Client: The target is the probable acid stress chaperone HdeA from Brucella suis biovar 1: ESAKTHKTDMAKKKVSELTCEDFNGLEESFKPTVVGWVVGFNKKGKEEDAVIDVDGIETVTPAIIEACKQEPKASFWKKAEAELKKVF

The starting antibody Fv, numbered sequentially along each chain, is: VH: QVQLVQSGAEVKKPGSSVKVSCKASGGSSRIQYDSWVRQAPGQGLEYLGEVLPILDLPNYNKKFKGRVTITADKSTSTAYMELSSLRSEDTAVYYCARNEYRKTDGATYDMYWGQGTMVTVSS VL: DVVMTQSPLSLPVTLGQPASISCRSSQSLLSRSGTNSLNWFQQRPGQSPRRLIYKGSDRSSGVPDRFSGSGSGTDFTLKISRVEAEDVGVYYCMQSLQAPLTFGQGTKLEIK

Backbone model:
Amino acid sequence: ESAKTHKTDMAKKKVSELTCEDFNGLEESFKPTVVGWVVGFNKKGKEEDAVIDVDGIETVTPAIIEACKQEPKASFWKKAEAELKKVF
Amino acid sequence: QVQLVQSGAEVKKPGSSVKVSCKASGGSSRIQYDSWVRQAPGQGLEYLGEVLPILDLPNYNKKFKGRVTITADKSTSTAYMELSSLRSEDTAVYYCARNEYRKTDGATYDMYWGQGTMVTVSS
Amino acid sequence: DVVMTQSPLSLPVTLGQPASISCRSSQSLLSRSGTNSLNWFQQRPGQSPRRLIYKGSDRSSGVPDRFSGSGSGTDFTLKISRVEAEDVGVYYCMQSLQAPLTFGQGTKLEIK
């Protein structure tokens, strides 16, 4: 638990360097994987939660893409969290 | 402007493993992801998988059923592809490729390829 | 997996003449963001591949404008308006909409 919490904090810091234009520049095939990764951290991530959330990931990914188009220099993490809160 | 240099050719026996390295230099490195592709002699291109190094987050071609492991070491700018339980049909040239994406102020969406690494699996 | 089918597989062309290569996918490559996740690669003899076209029609940096990509959805075309000697090689389409990424079989372009 302690090691998991530390890893979560370090991973969030790495992702905080991603801008919206960084996310929107990824190949389409990779975008749901990155969103699913963000969902996992927000749910404190059991695999069961990730499976249950597949339809939610497909729903929210386009919303994140669109929100990120509006503000290319914005933090991807913050935009993704905002969109996730609307759905989850 | 990005150069990818791969490790040298290898000759392996069936059942063993191979690990190919791919060292990048000269890149701007905003966000990138690395892909691995192979080409058997006289045949076409086949995708193995890719990794997003900032998260160490891979996608794999399920055809390889967990035989492939793709990792990245940001401190040395090196990506790795390991293929286990080698078979003769794994004989191929293995390529790494790096994708760099368009920046807001006009940078292009570029892809760079390593020189290839011949892996020969023979008994 | 998304199946990519190229035609022709062999394409002899006279220098200076146009060439056209077709690629068809087993499902639409049009993403929800409105872009086609279709790429074209060139592999000259003895060399690593290089990407010519991404998003169906966008040329990669340094690619001559005699190369153009067109099409949408499931049907895509790579055109070379005027074939030059250095264009000899094998051309591949590849979809990047869904993992695993998949290539067409390749089209070998030769000067006749």

Consultant: All the structures and binding effects discussed here are computed, not measured.

Client: The first candidate combines VH I54L in CDR-H2 with VL R32S in CDR-L1 and VL Q98R in CDR-L3. What happens?

Consultant: Computed binding goes up, making this the parent, the design that receives further edits. VH Leu54 keeps isoleucine's contact with target Lys14 and adds target Leu18, perhaps because its branching suits that nonpolar neighbour. VL Ser32 meets target Pro62 as arginine did, while VL Arg98 only grazes the target. No single edit can take the credit.

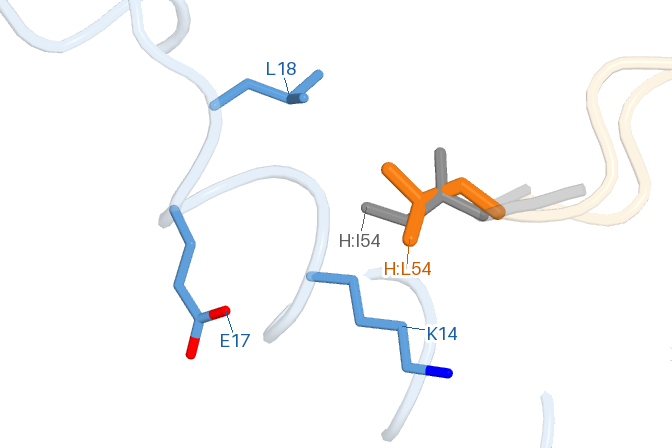
VH I54L beside target Lys14, Glu17 and Leu18, with the old side chain gray, the new one orange and the target blue. Only one of the repeated predictions is pictured each time, with dashes for its possible hydrogen bonds; the discussion ignores those that don't recur across predictions.

Client: What about VH E50I, L54F and N59W, all in CDR-H2?

Consultant: They are expected to reduce affinity, so the parent stays. VH Glu50 and VH Asn59 originally rest against target Phe30, and VH Leu54 against target Lys14 and Leu18. The new aromatic rings may crowd these sites, but there is no reliable structure to check.

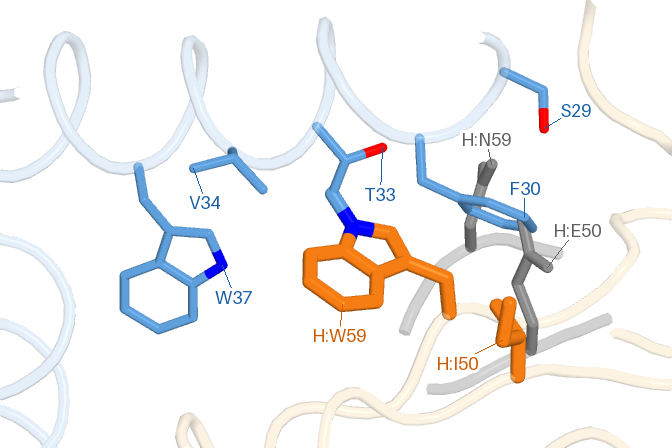
VH N59W and E50I with target Phe30, Thr33 and Trp37.

Client: And VH S29A, L57I and K103P, one in each heavy-chain CDR?

Consultant: This candidate outperforms in silico and becomes the parent. VH Ile57 keeps leucine's contact with target Trp37 but trades target Thr33 and Val34 for Phe30, so it touches two aromatic rings. VH Pro103 still lies against target Glu21, though lysine's salt bridges to target Glu21 and Asp22 disappear. VH position 29 makes no stable contact either way. Better packing or a stiffer loop might outweigh the lost charge pairs.

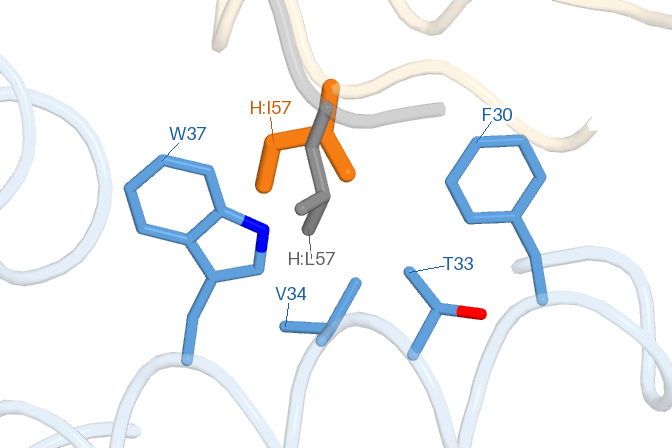
VH L57I with target Phe30, Thr33, Val34 and Trp37.

Client: How do VH T104G, A107G and M111E fare in CDR-H3?

Consultant: Computed binding hardly moves, and the parent is retained. None of the original residues steadily engages the target, and afterwards only VH Gly104 brushes target Glu21.

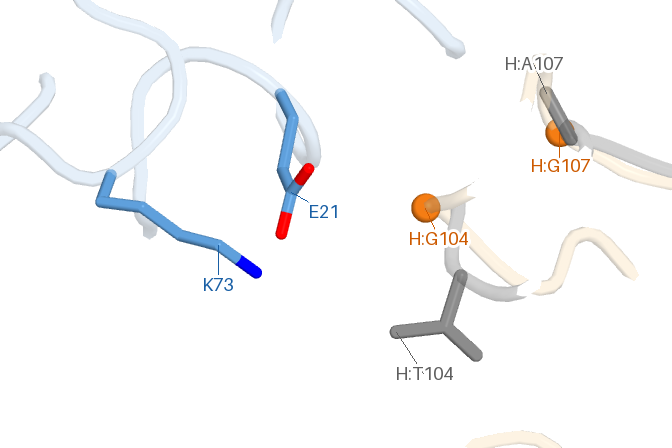
VH T104G and A107G with target Glu21 and Lys73.

Client: What comes of VH L54Q and D56W with VL L97R?

Consultant: They are predicted to be harmless, but bring no gain and are dropped. VH Trp56 reaches target Met10, which aspartate did not, while VL Arg97 loses leucine's backbone hydrogen bond to target Ser29. These effects may cancel. VH position 54 only skims the target before and after.

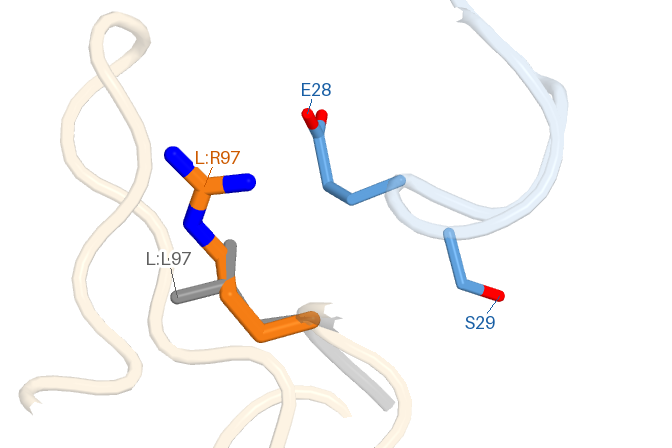
VL L97R with target Glu28 and Ser29.

Client: Suppose the edits are VH I57F and N59L with VL S31H?

Consultant: Computed binding goes down sharply, so they are discarded. In the parent, VH Ile57 nestles against target Phe30 and Trp37, VH Asn59 touches target Phe30 and hydrogen-bonds to target Thr33, and VL Ser31 meets target Glu28. Added bulk and a lost polar group could spoil that fit, though the new arrangement is too uncertain to tell.

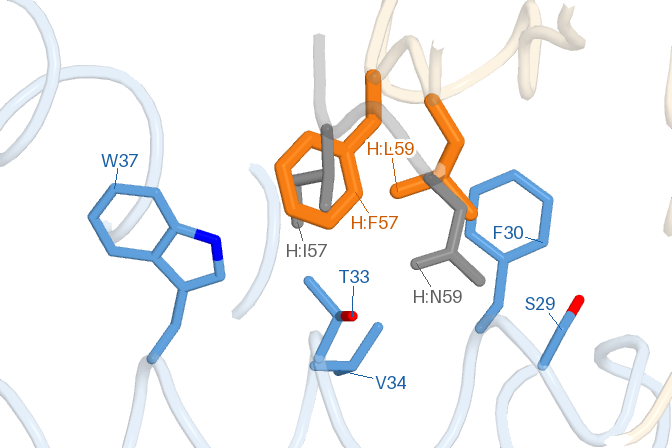
VH I57F and N59L with target Phe30, Thr33 and Trp37.

Client: How about VH E50M and Y101T with VL S33E?

Consultant: The set underperforms in silico, and the parent stands. In CDR-H3, VH Tyr101 hydrogen-bonds to the backbone of target Glu21 and covers target Asp22 and Gly25; the shorter threonine loses all of this. VL Glu33 gains a salt bridge to target Lys69, but replaces serine's hydrogen bond to target Glu28 with a probably repulsive like charge. VH Met50 preserves the contact with target Phe30.

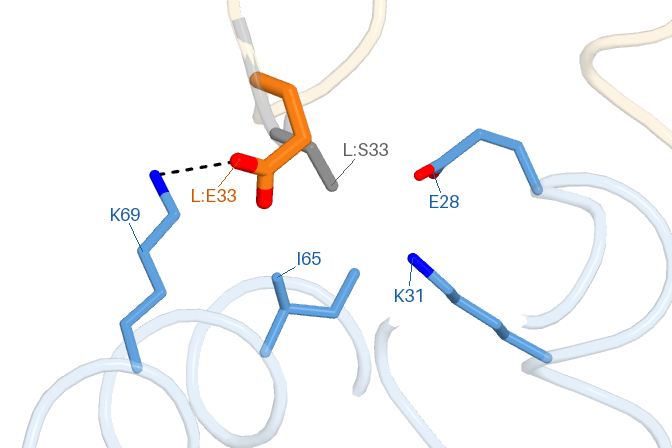
VL S33E with target Glu28, Lys31 and Lys69.

Client: What do VH T104G and G106D do?

Consultant: Predicted affinity is essentially unchanged, so neither is kept. VH Gly104 lightly touches target Glu21, and VH position 106 finds no steady partner as glycine or aspartate.

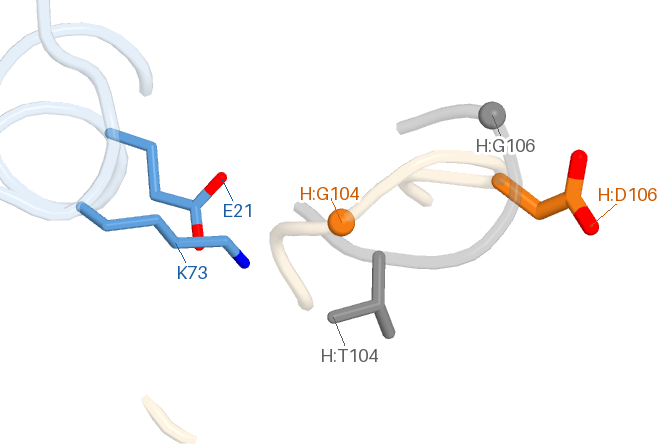
VH T104G and G106D with target Glu21 and Lys73.

Client: And VH T104G paired with VH P58T in CDR-H2?

Consultant: The pair is neutral in silico and is left out. The backbone of VH Gly104 hydrogen-bonds to target Glu21, while VH Thr58 gives up proline's faint contacts with target Phe30 and Thr33. Hydrogen bonds elsewhere are both gained and lost.

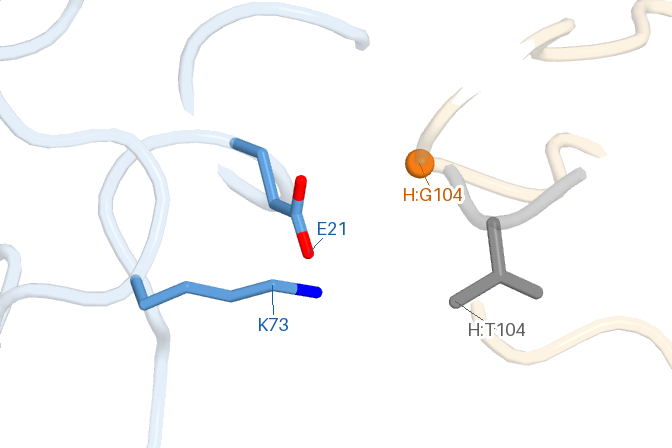
VH T104G with target Glu21 and Lys73.

Client: What follows from VH M111E with VL S37I in CDR-L1?

Consultant: Modelled binding stays level, and the parent remains. VL Ile37 leans on target Glu28, which serine only grazed, and VH position 111 still lacks a stable contact. Losses elsewhere, including the hydrogen bond from VH Tyr101 to target Glu21, may offset the added packing.

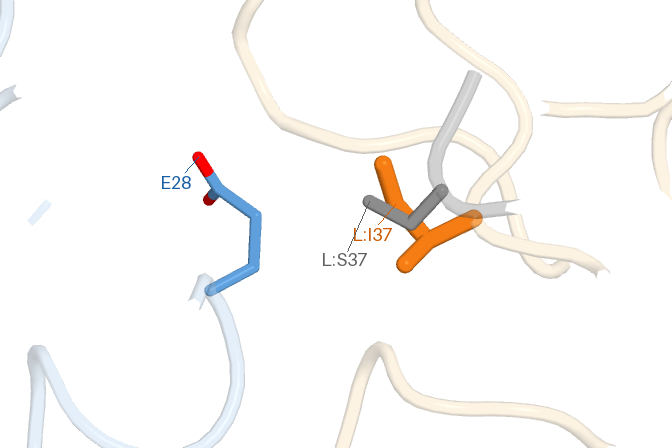
VL S37I with target Glu28.

Client: Take VH P58T, VH N99L in CDR-H3 and VL L101H in CDR-L3. How do they compare?

Consultant: They are predicted to boost binding and are carried forward. VL His101 hydrogen-bonds to target Ser29, which leucine's side chain cannot do. VH Leu99 rests against target Glu27, where asparagine had no lasting contact. VH Thr58 again sheds weak contacts, and VH Asn59 switches its hydrogen bond from target Thr33 to the backbone of target Ser29. The two CDR3 edits are plausible contributors, but neither is tested alone.

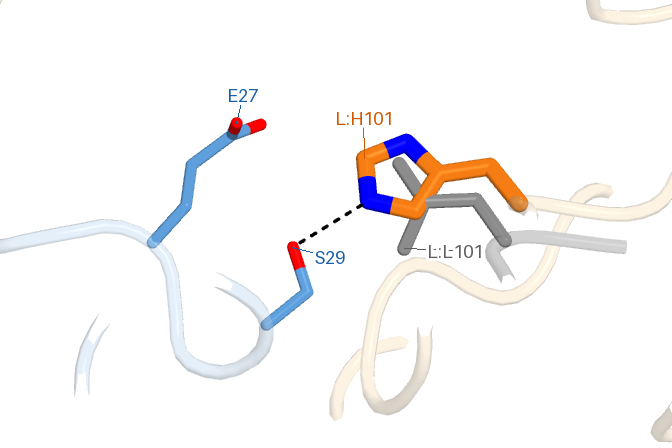
VL L101H with target Glu27 and Ser29.

Client: On that parent, what about VH T104G, D105P and A107G?

Consultant: No real change in affinity is expected, and they are not adopted. VH Gly104 gains its backbone hydrogen bond to target Glu21, but VL Leu97 loses one to target Ser29. The other two edited positions remain without steady partners.

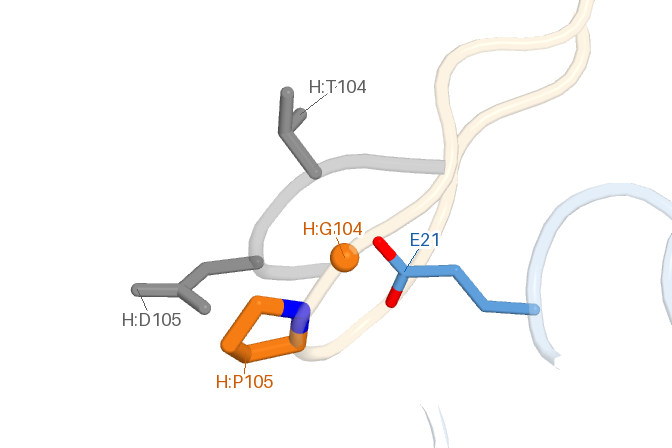
VH T104G and D105P with target Glu21.

Client: What is the effect of VH I57L and P103D?

Consultant: They are predicted to be very harmful, so the parent is kept. VH Leu57 touches the same residues as isoleucine: target Phe30, Thr33 and Trp37. Suspicion therefore falls on VH Asp103, which loses proline's contact with target Glu21 and may be repelled by that acidic patch. In the same loop, VH Leu99 leaves target Glu27 and VH Tyr101 loses its hydrogen bond.

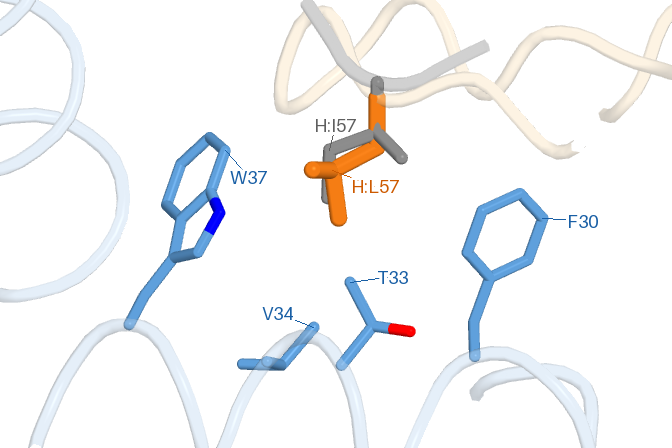
VH I57L with target Phe30, Thr33 and Trp37.

Client: And VH P103N and Y109T with VL S37D?

Consultant: This combination is predicted to diminish binding and is set aside. VH Asn103 also loses the contact with target Glu21. VH Thr109 lacks tyrosine's packing and hydrogen bond at target Gly25, and VL Asp37 puts a negative charge beside target Glu28. Any of the three could contribute.

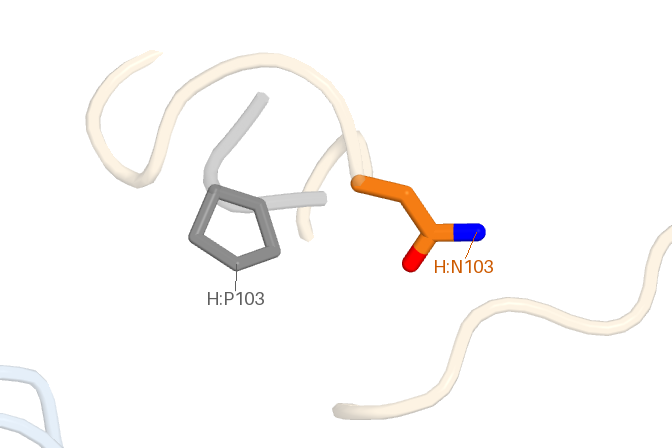
VH P103N, with the old binder laid onto the new pose and no target residue near enough to draw.

Client: What about VH P53V in CDR-H2 with VH T104G?

Consultant: The pair is expected to enhance affinity and is kept. VH Gly104 makes the backbone hydrogen bond to target Glu21 that threonine lacked, while VH position 53 has no steady contact before or after. That bond also appears in neutral candidates, so contacts alone do not explain the gain.

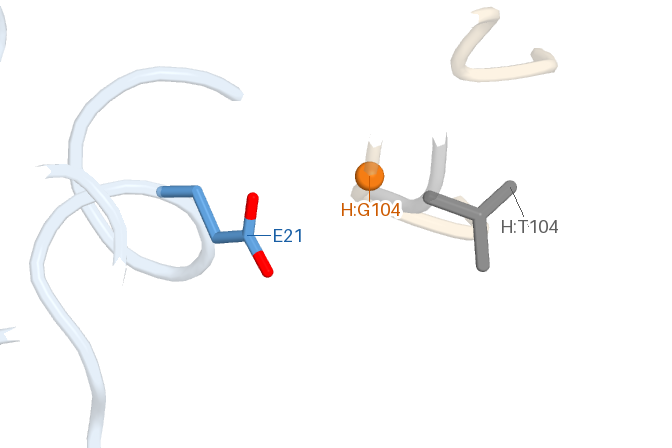
VH T104G with target Glu21.

Client: Which design is best overall?

Consultant: That last candidate, which far outperforms the start in silico. It carries VH S29A, P53V, I54L, L57I, P58T, N99L, K103P and T104G, plus VL R32S, Q98R and L101H: VH: QVQLVQSGAEVKKPGSSVKVSCKASGGSARIQYDSWVRQAPGQGLEYLGEVLVLLDITNYNKKFKGRVTITADKSTSTAYMELSSLRSEDTAVYYCARLEYRPGDGATYDMYWGQGTMVTVSS VL: DVVMTQSPLSLPVTLGQPASISCRSSQSLLSSSGTNSLNWFQQRPGQSPRRLIYKGSDRSSGVPDRFSGSGSGTDFTLKISRVEAEDVGVYYCMQSLRAPHTFGQGTKLEIK

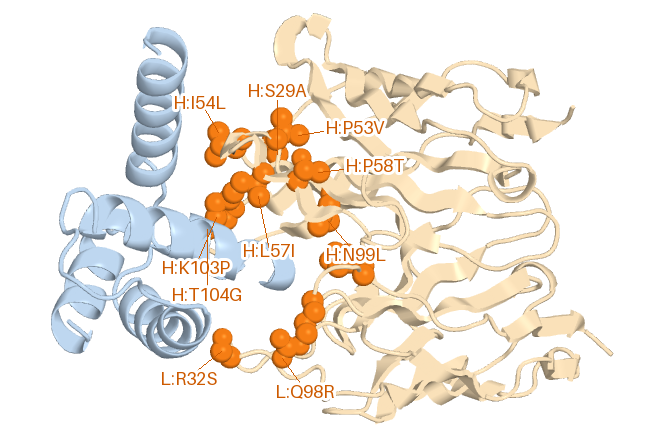
The final complex, with the target pale blue, the binder pale orange and side chains that differ from the start as orange spheres.

Client: So what does this target want from a binder?

Consultant: Since the edits come in groups, preferences at single positions are inferences. The predictions favor aliphatic side chains in CDR-H2: VH Leu52, Leu55 and Ile57 together cover target Val15, Phe30 and Trp37. In CDR-H3, they favor proline at VH 103 against target Glu21, leucine at VH 99 against target Glu27, and tyrosines at VH 101 and 109, long enough to hydrogen-bond to the target's backbone.

Polar partners complete the modelled interface. VH Arg30 pairs with target Asp22, VH Tyr33 bonds to the backbone of target Glu27, VL Ser33 to target Glu28, and VH Asn59, VL His101 and the backbone of VL Leu97 to target Ser29.

The predictions disfavor bulkier replacements at VH 57 and 59, shortening those CDR-H3 tyrosines, and acidic side chains at VH 103, VL 33 or VL 37, near target Glu21 and Glu28.